User: The target is a DUF4440 domain-containing protein from Alphaproteobacteria.

Target sequence: MMDDGKVWSGEKRFWLEGSEAFDALMDDECLMVFPGMGVMPAMETRDALRHAPRWSSVDFADCKIARPDADTLVLAYKAEGHRDGDTPYRAYCSSTYRCHDHRWKLVQHQQTPLR

Starting nanobody, numbered sequentially along the chain: QVQLQESGGGLVMTGGSLRLSCAVSGRTLSVLAVAWFRQAPGKEREFVSGMYVLRGITYSADSVKDRFTISRDKTKNTVYLQMNSLKPEDTAVYYCAARDAFQGYDERDPDSYKYWGQGTQVTVSS

In silico complex, binder last:
Amino acid sequence: MMDDGKVWSGEKRFWLEGSEAFDALMDDECLMVFPGMGVMPAMETRDALRHAPRWSSVDFADCKIARPDADTLVLAYKAEGHRDGDTPYRAYCSSTYRCHDHRWKLVQHQQTPLR
Amino acid sequence: QVQLQESGGGLVMTGGSLRLSCAVSGRTLSVLAVAWFRQAPGKEREFVSGMYVLRGITYSADSVKDRFTISRDKTKNTVYLQMNSLKPEDTAVYYCAARDAFQGYDERDPDSYKYWGQGTQVTVSS
């Protein structure tokens, strides 16, 4: 069972590291939902985000983990992303991970932006 | 550095059509949300139509949604605004604007857009 600190550190990698995190930690059948983009499959997400700027830092709040079984993690949190020169981005987020062969992979992520 | 260049503006009669182009350089179009704004003399810039380019998801102001269509050509890195059934109240300088698609948004607020073109004049005469 992955401890909570490692879970949250892994989640932050998607915000801060971009394509390296997606290549290492995102399942090939992952479904992503981003503001304005609809439902995005993993391959399309990887290709698009390879070229997108990364966040300089991110703060998480209201962090919750659900563990429906030994091989499933569900995260819910509020994110505040920062990039030099830009207004902070705020969203409520969810992520789901599955464990297969002792490897945890992201299978779902959604962001709901705050106005 | 993302740069936007509008073209296709001009003078047209009421009921006529124009197609505006926004050529994008410095970034692949697919990671952008692109929108058209317009500004008539003495008025604030107002949102016209926009697109999340990767998925082709569009959004338009109610006043133009039945007459204007936004589209894209990824091979030319260009976004288009097809304007049909033009009216004198459509007279304005039209601006192309862009922002990175995977971060915060208010699609209709000009302040949400980081990159701007120089504008192209559209004049609709009676």

Advisor: All structures and outcomes here are computed, and none rests on a binding measurement.

User: What does L54I+F102W do to the nanobody?

Advisor: It underperforms the starting design in silico. In that design, L54 in CDR2 rests against target M37 and M40, while F102 in CDR3 sits among target F34, M37, M40, A48 and L49. Tryptophan may be too bulky for that hydrophobic patch, but the variant cannot be placed reliably, and either substitution could be responsible.

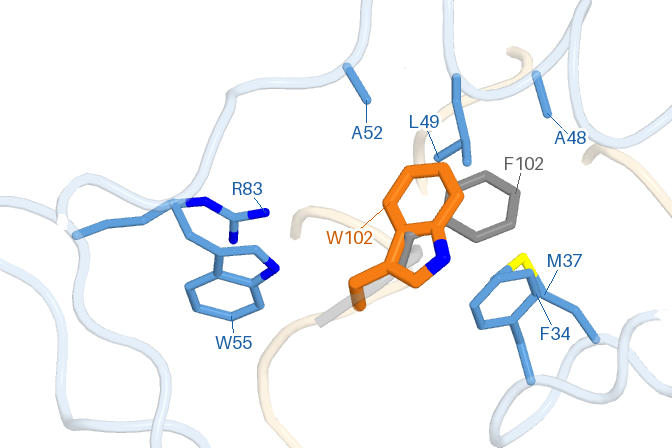
F102W near target F34, M37 and L49, with the old side chain gray, the new one orange and target residues blue. These views use one predicted model apiece and draw its polar contacts as dashes; a bond that most other predictions lack is treated as absent in the text.

User: How about F102M+Y105R?

Advisor: Predicted binding is weaker. Methionine keeps position 102 hydrophobic but gives up the rigid ring, and arginine puts a charge where Y105, also in CDR3, lay against target P35. Both could loosen the packing, though the new contacts are uncertain.

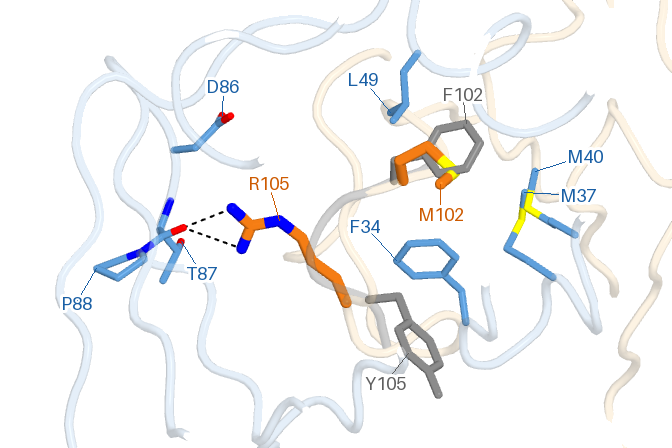
F102M+Y105R, shown with target F34, M37, L49 and D86.

User: And R55P+Q103W?

Advisor: The calculation disfavors it and yields no dependable binding mode. The binder's R55, in CDR2, forms a salt bridge with target E44 and a hydrogen bond to the target's V39 backbone, and proline can make neither. Tryptophan also adds bulk where Q103, in CDR3, touches target W55.

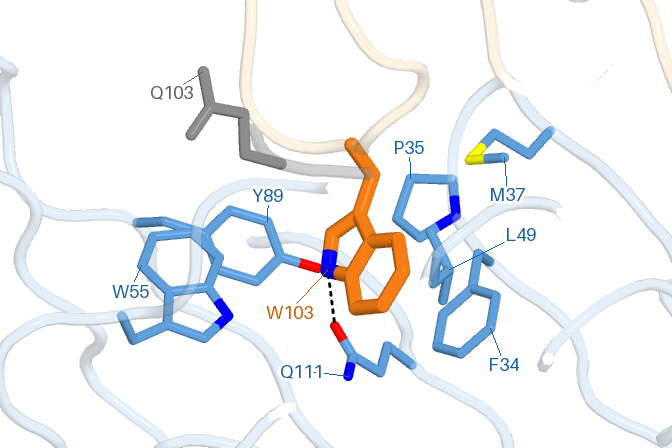
Q103W, shown with target F34, W55, Y89 and Q111.

User: What happens with F102R+Y105W?

Advisor: It is predicted to be very harmful. Arginine brings a charge to the hydrophobic patch that F102 occupied, which is probably costly, and tryptophan enlarges the ring beside target P35. With the docking unresolved, that explanation is only an inference.

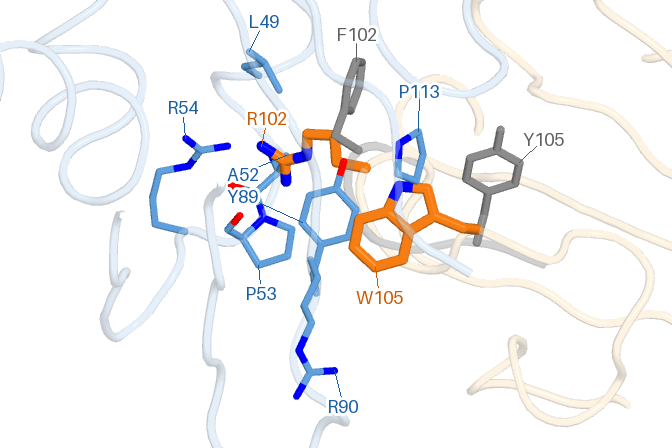
F102R+Y105W laid onto the earlier design's pose, with target L49, P53, Y89 and P113.

User: What about T28Y+F102L?

Advisor: This design underperforms in silico. T28, in CDR1, touches target H51, and tyrosine would need much more room there. Leucine at 102 is hydrophobic but smaller than phenylalanine, so it may fill the patch less well. The model cannot say reliably where either ends up.

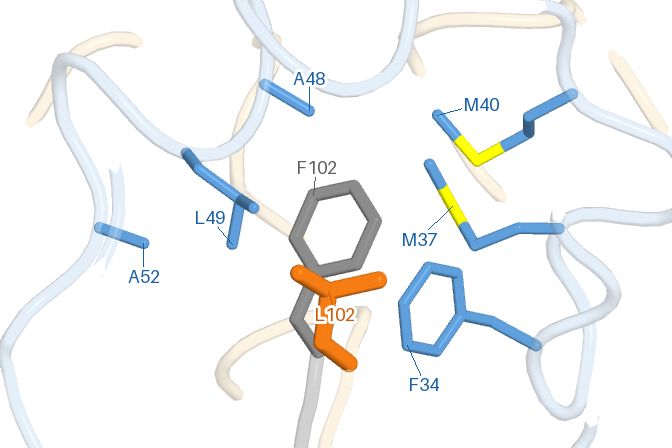
F102L, shown with target F34, M37, M40 and L49.

User: And Y52F+F102L?

Advisor: Predicted binding is again weaker, with no trustworthy arrangement of the complex. The binder's Y52, in CDR2, lies against target G36 and M37, and phenylalanine removes only its hydroxyl. F102L is common to this design and the previous one, making it the likelier cause, although it is not tested alone.

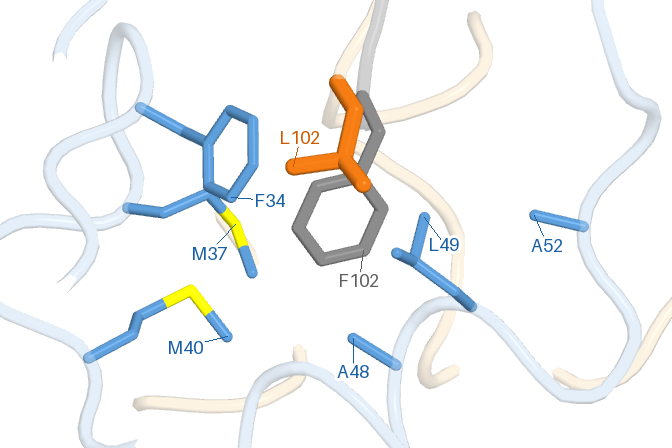
F102L, shown with target M37, A48, L49 and A52.

User: What does L54Y+Q103Y do?

Advisor: The calculation favors it, and it becomes the incumbent. Y54 keeps leucine's contacts with target M37 and M40, extends to E44, D47 and A48 on a target helix, and hydrogen-bonds to D47. Y103 still touches target W55 and now reaches F34, Y89 and Q111. Tyrosine plausibly suits both sites because it offers a broad ring with a polar tip.

Meanwhile, the binder's R55 loses its salt bridge with target E44 and gains a hydrogen bond to the target's M37 backbone. The binder's V31 loses contact with target H51.

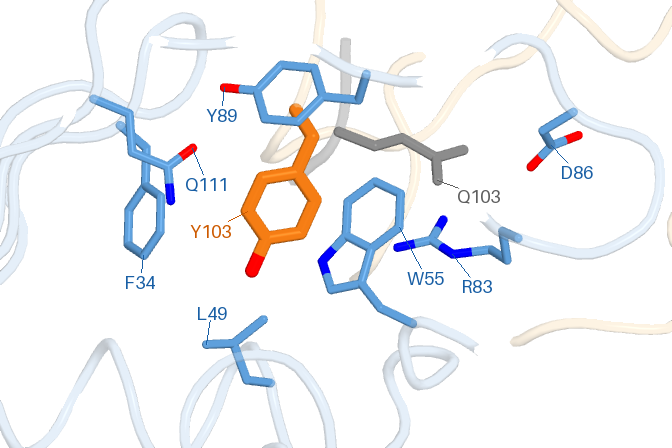
Q103Y, shown with target F34, W55, Y89 and Q111.

User: What if V31T+R55K is added to that?

Advisor: It outperforms the incumbent in silico, so both substitutions carry forward. V31, in CDR1, touched target A52, while T31 touches both A52 and H51, and its hydroxyl may suit that partly polar spot. K55 does what arginine did, lying against target M37 and hydrogen-bonding to the M37 and V39 backbone. The contacts change too little to show which substitution helps.

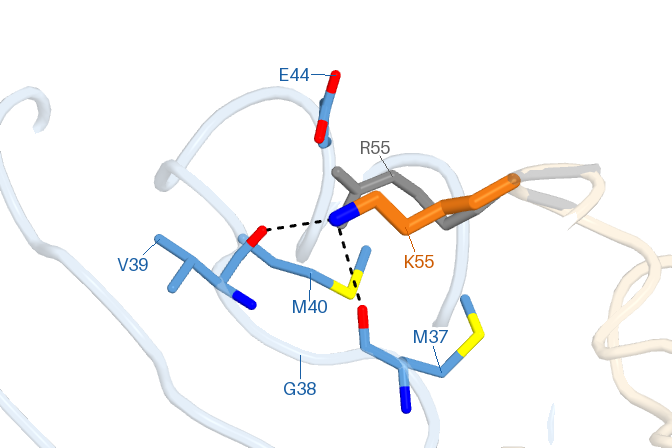
R55K, shown with target M37, V39 and E44.

User: What about going back with Y54L+Y103Q?

Advisor: The reversal is predicted to be harmful. L54 touches only target M37 and A48, losing the hydrogen bond to D47. Q103 keeps target W55 and Y89 and hydrogen-bonds to R83, but loses F34 and Q111. The binder's D100 also comes close to the like-charged target D86. The new hydrogen bond apparently cannot make up for the tyrosines.

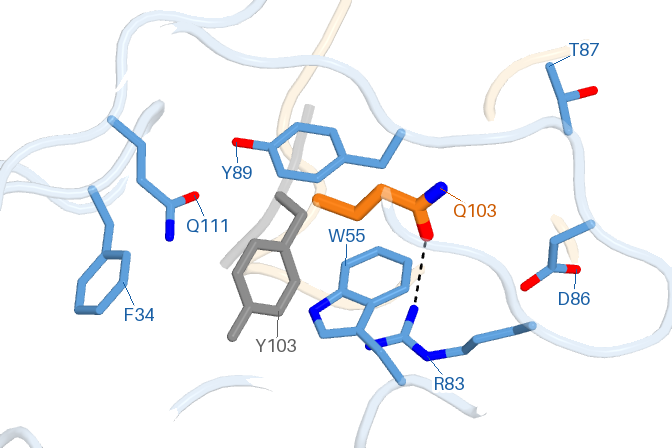
Y103Q, shown with target W55, R83 and Y89.

User: How does F102V+Y103E fare?

Advisor: Predicted binding is far weaker, and no reliable pose emerges. Valine is probably too short to span the target's hydrophobic patch, and glutamate puts a charge where Y103 met the rings of target F34, W55 and Y89.

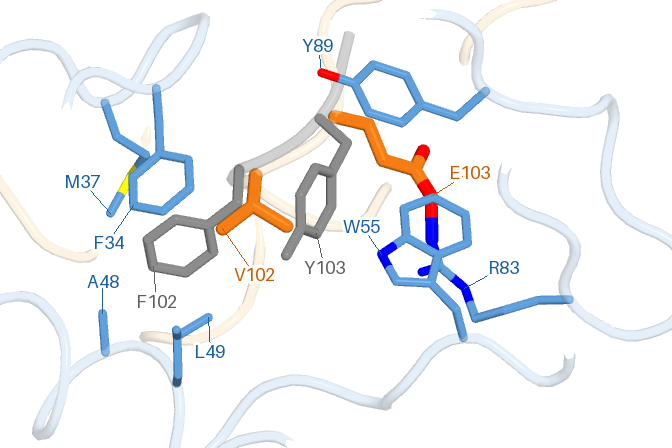
F102V+Y103E, shown with target F34, L49, W55 and Y89.

User: And F102Y+Y103F?

Advisor: It is strongly disfavored by the calculation, although it only moves a hydroxyl from one ring to the next. That polar group may be poorly tolerated near target F34 and L49, or missed at 103, near target Q111. The variant's placement is too uncertain to decide.

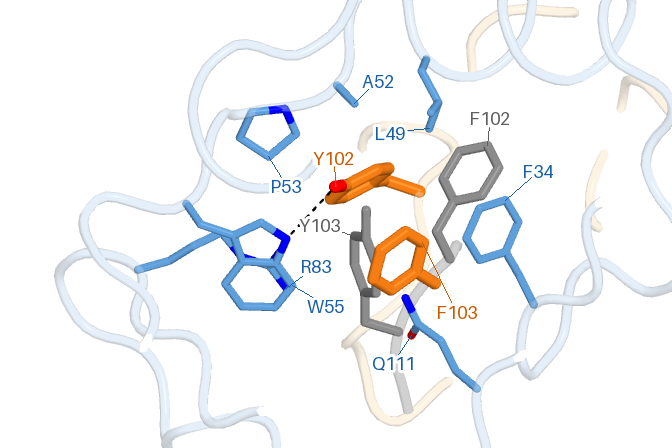
F102Y+Y103F, shown with target F34, L49, W55 and Q111.

User: What does Y54I+Y103Q give?

Advisor: It underperforms in silico by a wide margin. Of tyrosine's partners, I54 keeps only target A48. Q103 touches target W55 and hydrogen-bonds to R83 but loses F34, Y89 and Q111, and the binder's T31 loses target A52. This design differs from the milder Y54L+Y103Q only at 54, which suggests that isoleucine, branched near the backbone, reaches target M37 less easily than leucine.

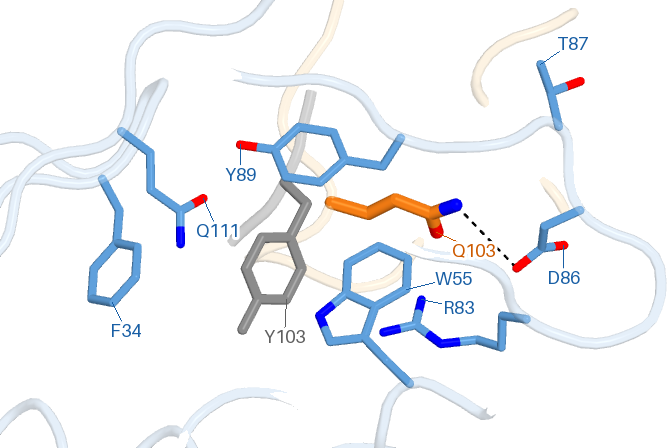
Y103Q, shown with target F34, W55 and R83.

User: What about D100W+Y103W?

Advisor: The calculation disfavors it. D100, in CDR3, forms a salt bridge with target R83 in the incumbent, whereas W100 simply rests on target P53. W103 contacts target W55, R83 and Y89 but loses F34 and Q111. The larger rings seem not to repay the lost charge pair and tyrosine's fit.

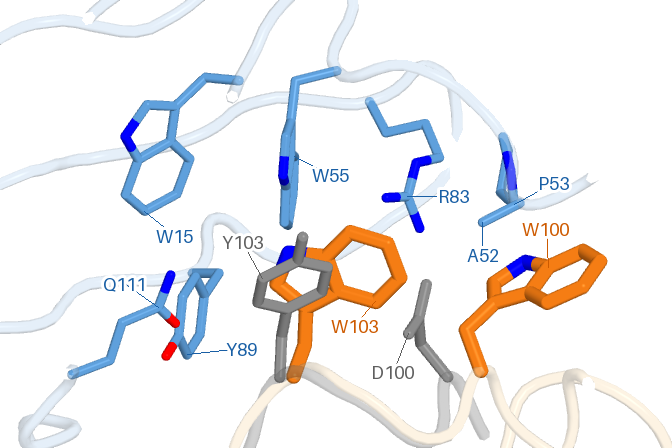
D100W+Y103W, shown with target P53, W55, R83 and Y89.

User: And Y52L+K114Q?

Advisor: Predicted binding is much stronger, and this design becomes the incumbent. L52 keeps the contact with target M37 but leaves G36, which now forms a backbone-to-backbone hydrogen bond with the binder's G104. In CDR3, Q114 gives up lysine's salt bridge with target D86 and only grazes it, while the binder's Y115 gains a hydrogen bond to D86.

The binder's T28 also regains target H51, and F102 loses target M40. The smaller leucine may let CDR3 settle against the target's G36 loop, but the two substitutions cannot be credited separately.

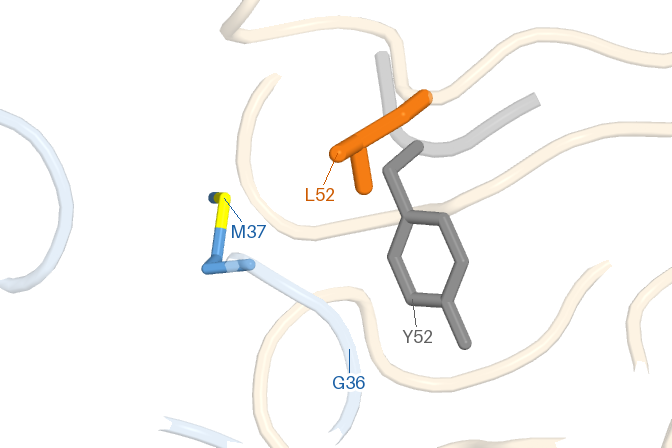
Y52L, shown with target G36 and M37.

User: What happens with D100Y+D106Y?

Advisor: It is predicted to be very harmful. Y100 trades the salt bridge with target R83 for contact with P53. Y106, in CDR3, leans on target R115, which aspartate hardly reached. The binder's K55 gains a salt bridge with target E44 and Y103 a hydrogen bond to target W55, but the binder's A101 loses its backbone hydrogen bond with target M37, and R27 loses target P53. As with D100W+Y103W, removing D100's charge is a plausible cause.

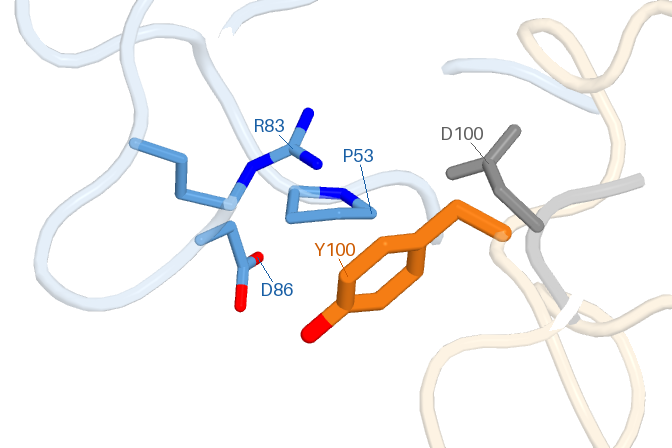
D100Y, shown with target P53, R83 and D86.

User: Which design is best overall, and what does this target want?

Advisor: The best carries V31T+Y52L+L54Y+R55K+Q103Y+K114Q. It far outperforms the starting design in silico, and its interface is modelled with confidence.

Final sequence: QVQLQESGGGLVMTGGSLRLSCAVSGRTLSTLAVAWFRQAPGKEREFVSGMLVYKGITYSADSVKDRFTISRDKTKNTVYLQMNSLKPEDTAVYYCAARDAFYGYDERDPDSYQYWGQGTQVTVSS

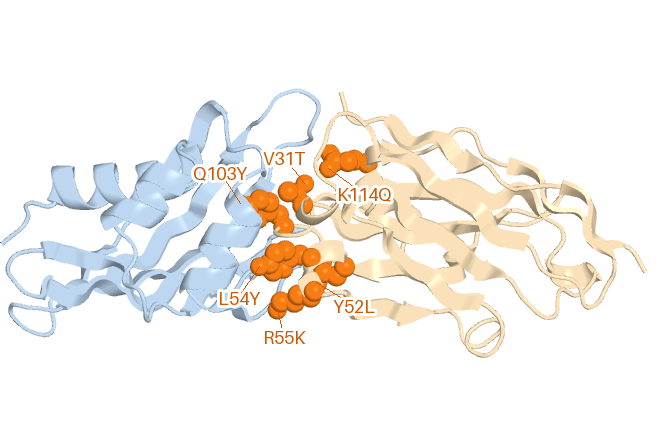
The final complex, with the target pale blue, the binder pale orange and side chains that differ from the start as orange spheres.

The predictions favor an interface centered on CDR3. Phenylalanine at 102 sits against target F34, M37, A48 and L49. Tyrosine at 103 meets target F34, W55, Y89 and Q111 and hydrogen-bonds to target R54. Aspartate at 100 pairs with target R83, the binder's backbone at 101, 102 and 104 hydrogen-bonds to the target's G36 and M37 backbone, and the binder's Y115 hydrogen-bonds to target D86.

In CDR2, they favor a compact hydrophobic residue at 52 beside target M37, tyrosine at 54 to reach target D47, and a long hydrogen-bond donor such as lysine at 55 for the target's M37 and V39 backbone. In CDR1, threonines at 28 and 31 fit against target H51.

The calculation disfavors every design that replaces F102, even with tyrosine, along with those that put aromatic rings at 100, isoleucine at 54 or proline at 55, or that replace Y103. Since substitutions come in pairs, these preferences are largely inferred. Salt bridges appear to differ in value: favored designs give up those with target E44 and D86, while both designs that replace D100, the partner of target R83, underperform.